The target was a SCAN box domain-containing protein from Rhipicephalus.

Target sequence: MSAEDATDYRKLKQTLLQRFRYSEEGYRVKFRDAKPENAETARQFAGRLLGYFEHWQELAKTAKTYEALRDKIVSEQFLRRCEEKLAIFLKERGCDDLDTLAKTADQYLEAQGIINLARGKEELYNLLWRVETDADGHESS

Starting minibinder: SMTEEELLQRMLRIGDRGADRVYFIGRIRGLSSEEIERALDEVADMVARTYLRTRRRMRRAARRAAQ

Computed backbone of the complex, before any changes:
């Protein structure tokens, strides 16, 4: 790695980490996980929480209506209560509202159900085959 | 053809997506702040290395075309 590349590596990493610090998801986690600091008054903590919340909604581009905020908050809670694999799947799909999240979640769960039905039938065939094999082997001896 | 600036903007977008995933999964799994910061550093490292490697290839190709 050249000296130029090493310098540009450090600069780019610093830029990326700063972007990550000030992202929608970064502020959401800050809002949810923030705790009062040792020298912080209740007013200061409340102000900090409000700041995190407002940055979160600003970066999410949430419309300034009760309905948009309601949908955003309920959608966030929905994702929090999903199993990890489902939550990741929904996040990767980029679902923008609660109705789309719920429909997509139902489609995911339905696909898992179809797979399980197919497996159940195969297990029945295997059980029947084993009984037949045992019967044949028992007689031949 | 892609410029270095276009490459950088694409790499920044990929980094943003990686960071979103770190925060999202980290929250679900209850990772500590320190664990999340380590994972963010790993994303930044991967993106930065990929950018520089790709830029190096682009610069080599440009020099060959100018000869």
């Amino acid at each position: 790695m050249s000296a130029e590349d090493a310098t540009d590596y450090r600069k780019l990493k610093q830029t990326l980490l700063q972007r990550f610090r000030y992202s929608e998801e970064g502020y959401r986690v800050k809002f949810r996980d923030a705790k009062p600091e040792n020298a912080e008054t209740a007013r200061q903590f409340a102000g900090r929480l409000l700041g995190y919340f407002e940055h979160w909604q600003e970066l999410a581009k949430t419309a300034k209506t009760y309905e948009a905020l309601r949908d955003k908050i309920v959608s966030e809670q929905f994702l929090r209560r999903c199993e990890e694999k489902l939550a990741i799947f929904l996040k990767e799909r980029g679902c923008d509202d609660l109705d789309t999240l719920a429909k997509t979640a139902d489609q995911y769960l339905e696909a898992q159900g179809i797979i399980n039905l197919a497996r159940g039938k195969e297990e029945l065939y295997n059980l029947l085959w084993r009984v037949e094999t045992d019967a044949d082997g028992h007689e031949s001896s | 053809s892609m410029t270095e600036e276009e490459l950088l903007q694409r790499m920044l977008r990929i980094g943003d997506r990686g960071a979103d995933r770190v925060y999202f999964i980290g929250r679900i799994r209850g990772l500590s702040s320190e664990e999340i910061e380590r994972a963010l550093d790993e994303v930044a490292d991967m993106v930065a290395r990929t950018y520089l490697r790709t830029r190096r290839r682009m610069r080599r190709a440009a020099r060959r075309a100018a000869q």

All structures and binding effects here, however plausible, were computed rather than measured.

The first candidate changed binder D to N at position 20, F to L at 24 and I to V at 28. The old residues touched target E25, the A87/I88/K91 patch and E84, respectively. (Position numbers always refer to the binder, and names like E25 to the target.) Incorporating these substitutions was predicted to leave affinity about the same, so the starting design remained the incumbent. The smaller hydrophobic residues kept their partners, perhaps explaining the tie, while asparagine only grazed E25.

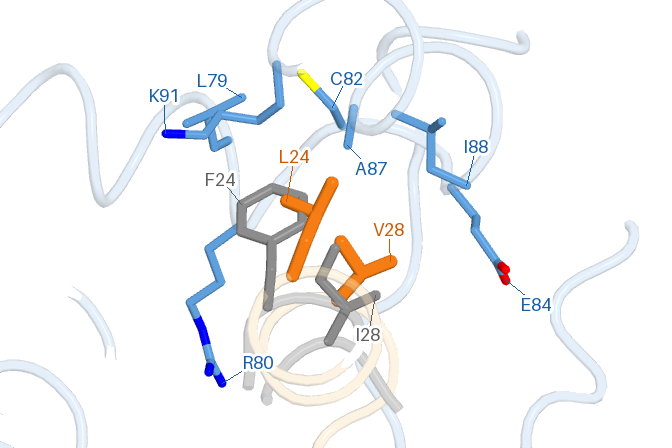
F to L at 24 and I to V at 28 near E84, A87, I88 and K91, with old side chains gray, new ones orange and target residues blue. In every panel, a dashed line is a polar contact in that particular model; the text goes by what most predictions agree on, which may be fewer bonds.

Next came L to K at position 12, G to A at 15 and F to L at 24, replacing contacts with L16 and R19, a graze of F20, and the I88 patch. The predicted effect on binding was strongly negative, and no reliable pose emerged. Leucine at 24 had been tolerated, so lysine beside the positive R19, or crowding at 15, looked likelier causes.

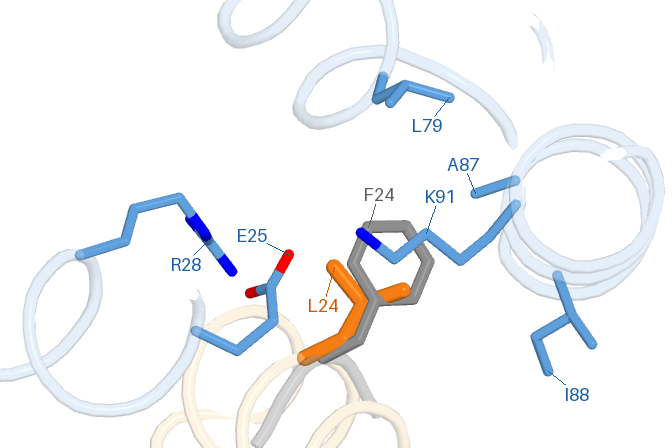
F to L at 24, overlaid on the incumbent's pose near A87, I88 and K91.

Another candidate took R to E at position 13, F to M at 24 and R to I at 49. Only the phenylalanine had substantial contacts, though 49 brushed Y9. The set seemed to diminish modelled affinity sharply. The pose was uncertain, and the old contacts offered little explanation.

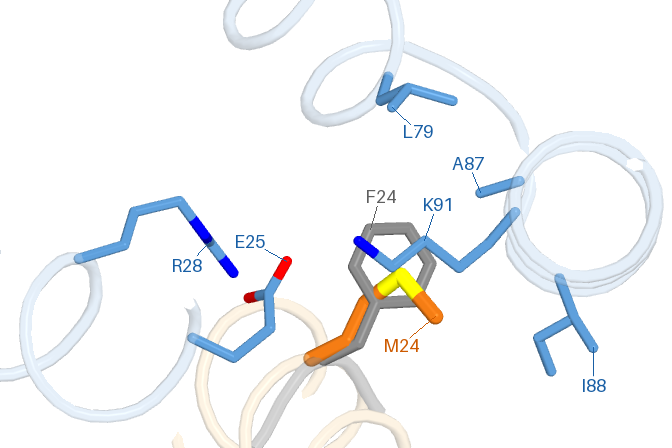
F to M at 24, overlaid on the incumbent's pose near A87, I88 and K91.

Then came Y to F at position 23, R to Y at 27, R to P at 29 and V to I at 47. The tyrosine had hydrogen-bonded to the F20 backbone, the arginines paired with D33 and E84, and the valine touched L16. Predicted binding afterward: greatly reduced, with no dependable pose. Losing the hydroxyl and salt bridges, or putting proline in a helix, could have been responsible.

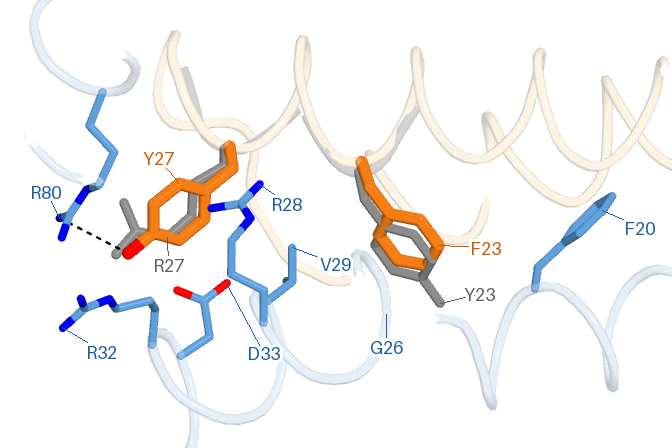
Y to F at 23 and R to Y at 27 near F20, V29, D33 and R80.

In the second helix, V to I at position 43, Y to H at 51 and R to Q at 55 altered residues that met F20, L12, and the acidic D5 and D8. Incorporating them was expected to reduce affinity severely. No pose was trustworthy, but glutamine could not have preserved the salt bridges, and histidine offered L12 less hydrophobic surface.

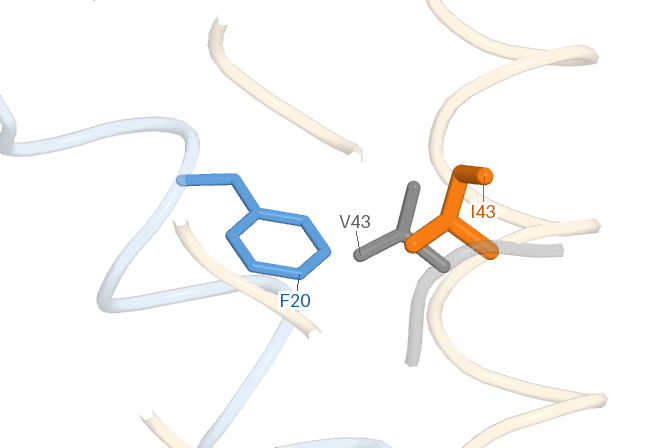
V to I at 43 beside F20.

The following candidate combined L to P at position 12, D to H at 16, R to K at 29 and A to K at 44. The originals lay against L16 and R19, paired with R19, paired with E84, and nestled against L16 and L17. The computed effect was heavily negative, leaving the pose unresolved. Proline may have disrupted the helix, or lysine may have clashed with the target's leucines.

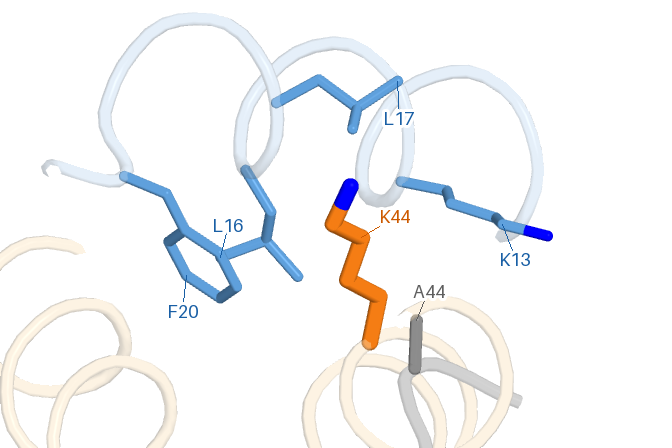
A to K at 44 near K13, L16, L17 and F20.

Next were F to K at position 24, I to F at 25, R to Y at 29 and D to E at 45. The old side chains covered the I88 patch, paired with E84 and hydrogen-bonded to Y9. These substitutions seemed to weaken predicted affinity drastically, and no convincing pose formed. Lysine near K91 and the loss of E84's partner were plausible culprits.

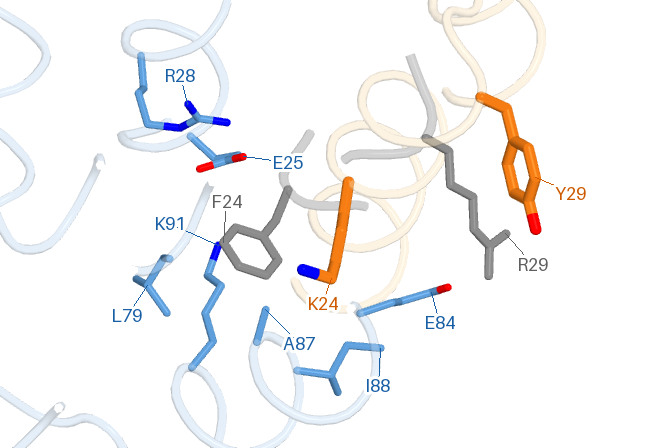
F to K at 24 and R to Y at 29 near E84, I88 and K91.

Another candidate made L to F at position 12, D to K at 16, A to L at 48 and R to N at 56. The originals touched L16 and R19, paired with R19, touched Y9 and L12, and paired with D5. Modelled binding afterward: reduced. Phenylalanine additionally reached L12 and T15, and leucine reached K13 and L16. However, the salt bridges from 16 and 56 vanished, as did the hydrogen bond from 23 to F20, perhaps outweighing the extra packing.

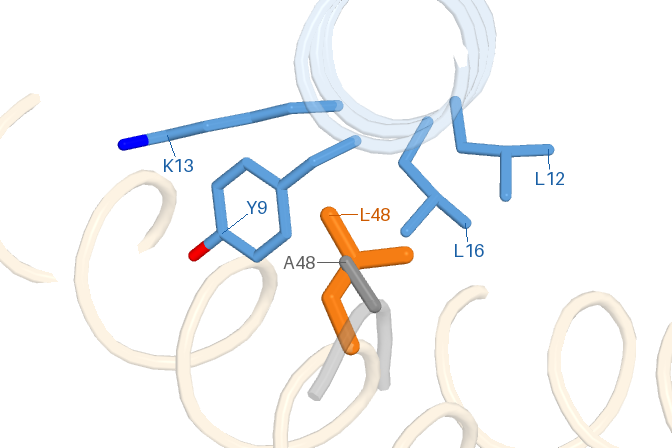
A to L at 48 among Y9, L12, K13 and L16.

Then came L to H at position 12, D to A at 16, R to Y at 17 and I to M at 28. Position 17 had no stable partner, while the others engaged L16, R19 and E84. Incorporating the set was predicted to cut affinity steeply. With no credible pose, weaker interactions around L16 and R19 remained only a guess.

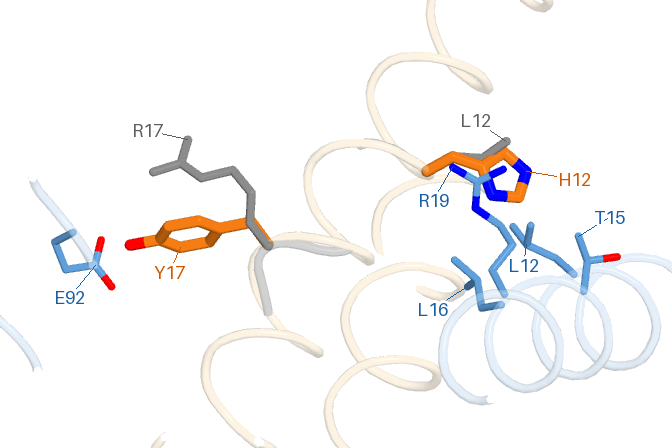
L to H at 12 and R to Y at 17, overlaid on the incumbent's pose near L16, R19 and E92.

A single substitution followed, R to L at position 27. The arginine had formed a salt bridge with D33 but sat near the positive R28 and R80. The predicted effect on binding was positive, and this candidate became the incumbent. Leucine settled against V29 and R32. Relieving the repulsion was apparently worth more than the salt bridge.

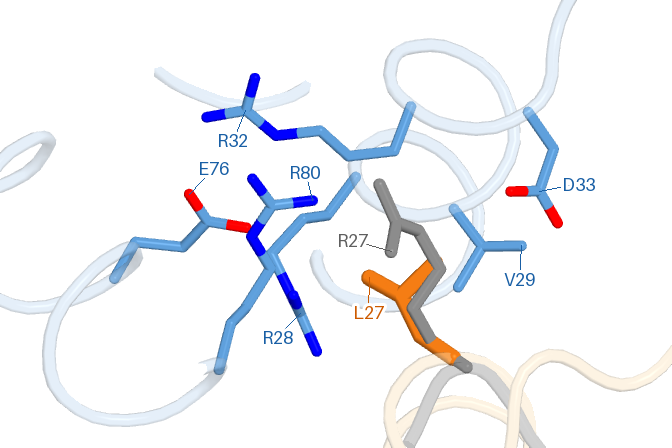
R to L at 27 near R28, V29, R32, D33 and R80.

On that background, D to Q at position 16 replaced a salt-bridge partner of R19. It seemed to leave modelled affinity intact, and the incumbent stayed. Glutamine only skimmed R19 and F20, suggesting that this charge pair was dispensable on its own.

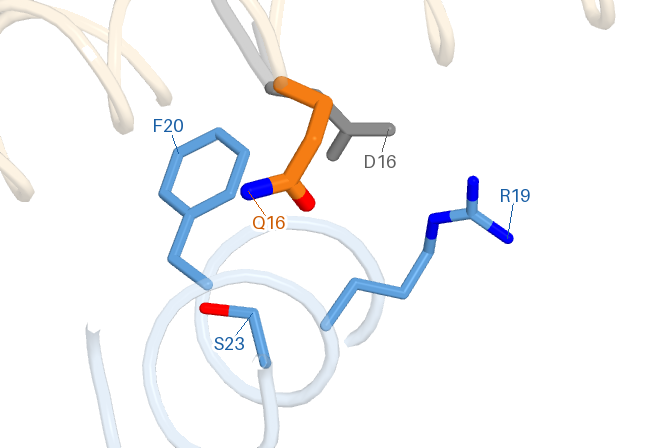
D to Q at 16 near R19, F20 and S23.

The next candidate carried D to E at position 20, D to K at 41, R to N at 49 and Y to E at 51, whose old partners were E25, K13, Y9 and L12. Predicted binding afterward: much reduced, without a reliable pose. Lysine facing K13 and glutamate facing the hydrophobic L12 both looked like mismatches.

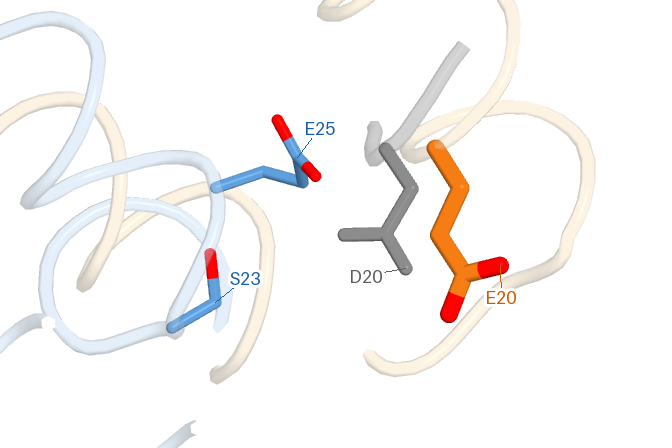
D to E at 20, overlaid on the incumbent's pose near S23 and E25.

Then came F to L at position 24, V to Y at 43 and L to V at 52, where the old residues met the I88 patch, F20 and Y9. Incorporating them was predicted to boost affinity greatly, making this the incumbent. Each kept its partners, and valine added D5. Position 27 now lay against R28, L79 and R80, although contacts from 12 to L16, 20 to E25 and 25 to I88 lapsed. Aromatic packing on F20 may have helped, but no substitution was isolated.

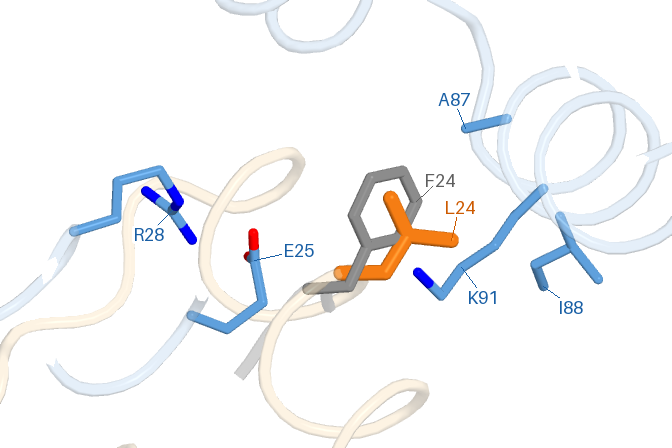
F to L at 24 near A87, I88 and K91.

Another candidate took M to I at position 11, A to W at 44 and V to K at 52. The methionine had grazed L12 and L16, the alanine met L16 and L17, and the valine met D5 and Y9. The computed effect was strongly negative, with the pose in doubt. Tryptophan, like lysine earlier, may have been too large for 44.

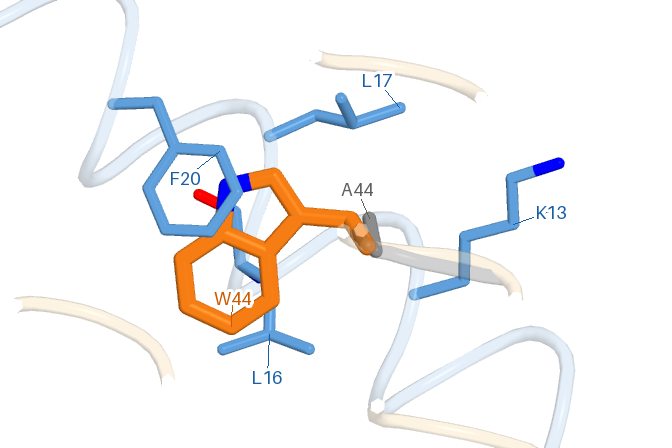
A to W at 44, overlaid on the incumbent's pose near L16, L17 and F20.

M to R at position 46 changed a residue with no lasting target contact. It seemed to leave predicted affinity intact and was not kept. Arginine found no partner either, presumably explaining the indifference.

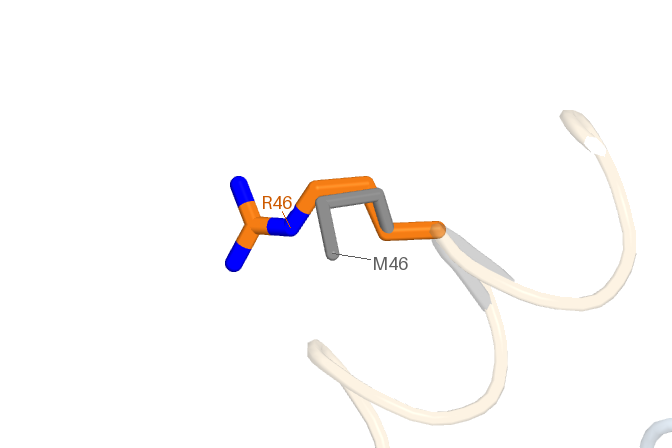
M to R at 46, with no target residue close enough to draw.

D to E at position 41 lengthened an acid paired with K13. Modelled binding afterward: essentially unchanged, so the incumbent stood. Glutamate preserved the salt bridge and also touched L17, suggesting that either length served.

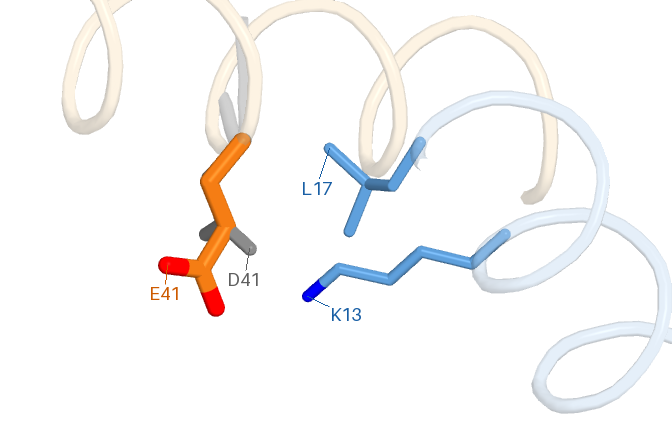
D to E at 41 near K13 and L17.

Next came R to N at position 21, A to L at 48 and R to E at 55. The originals brushed I88, packed against Y9, L12 and K13, and paired with D5 and D8. Incorporating these was expected to reduce affinity sharply. Asparagine touched I88 and hydrogen-bonded to E92, and leucine reached L16, but glutamate had no stable partner. Reversing the charge beside the target's acids probably hurt, though leucine at 48 had also accompanied an earlier decline.

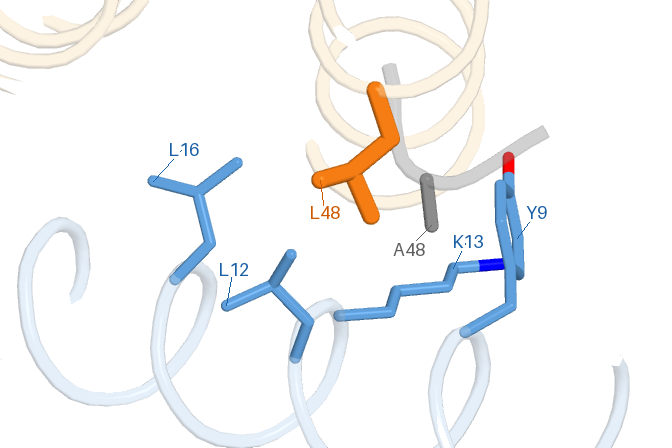
A to L at 48 near Y9, L12, K13 and L16.

Another candidate combined D to N at position 20, L to R at 27, I to V at 28 and R to A at 56. The old residues grazed K91, packed on R28, L79 and R80, met A87 and R130, and paired with D5. The predicted effect was negative. Arginine gained a salt bridge with E25 but again crowded R28, valine met E84, and asparagine and alanine made only glancing contacts. Renewed repulsion and the lost D5 pairing were likely causes.

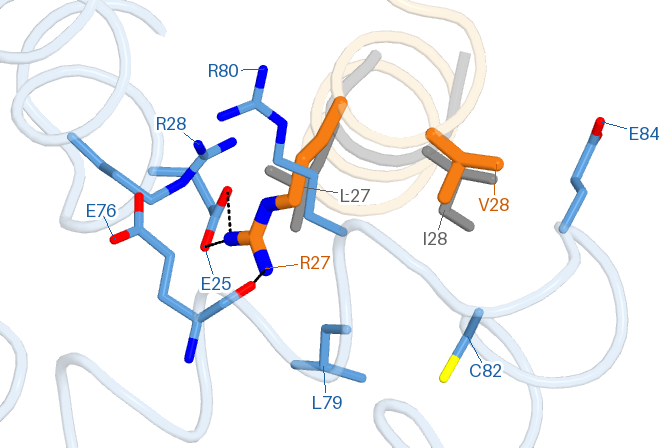
L to R at 27 and I to V at 28 near E25, R28, R80 and E84.

Then came L to Y at position 12, I to L at 25, I to V at 28 and D to E at 41. The originals touched R19, brushed E84, met A87 and R130, and paired with K13. Together the substitutions seemed to enhance predicted affinity, and all were kept. Tyrosine spread across L12, T15, L16 and R19. Leucine and valine packed on E84, with the backbone hydrogen bond to R130 retained, while glutamate touched L17 and paired with R21. Broader packing plausibly helped, though phenylalanine had covered the same patch in a weaker candidate with other changes.

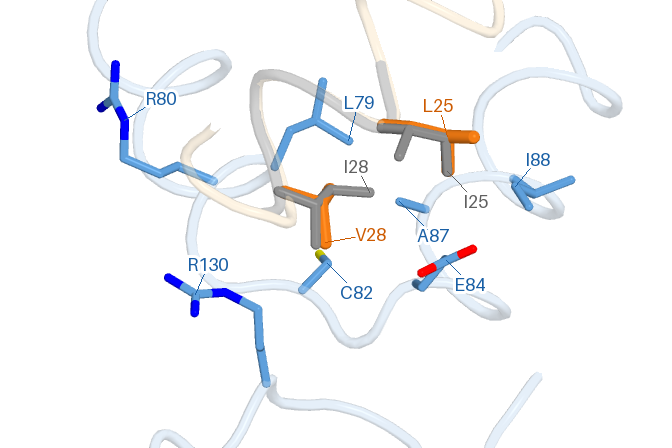
I to V at 28 and I to L at 25 near E84, A87, I88 and R130.

That candidate was the best overall, with a confidently modelled interface and far better predicted binding than the start.

Final sequence: SMTEEELLQRMYRIGDRGADRVYLLGLVRGLSSEEIERALEEYADMVARTYVRTRRRMRRAARRAAQ

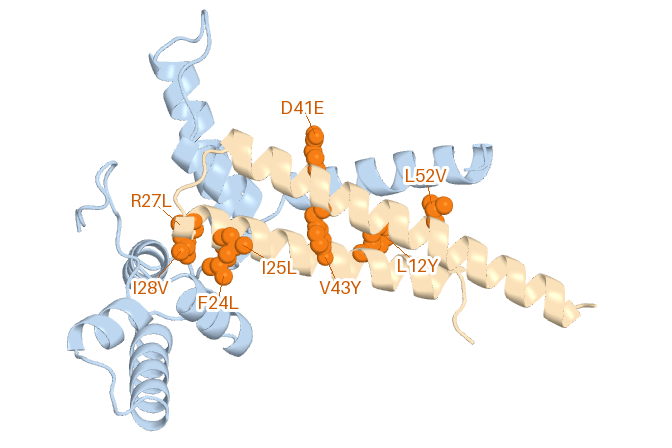
The final complex, with the target pale blue, the binder pale orange and the changed side chains as orange spheres.

For this target, the predictions favored hydrophobic cover over L12, L16, L17 and F20: tyrosines at positions 12, 43 and 51, leucine at 40, valine at 47, and small alanines at 19, 44 and 48. Tyrosine at 23 hydrogen-bonded to the F20 backbone, and valine at 52 rested on Y9. Aliphatic residues at 24, 25 and 28 suited the surface from E84 to K91. The clearest individual preference was leucine over arginine at 27, beside R28 and R80.

Around this core, the favored designs matched charges, with arginines at 55, 56 and 59 facing E4, D5 and D8, arginine at 29 facing E84, and an acid at 41 near K13 or R21. Positions 16 and 46 each tolerated a substitution. The predictions argued against facing like charges and, more tentatively because those changes came in groups, against helix prolines, bulk at 44 or 48, and charged residues on the hydrophobic patches.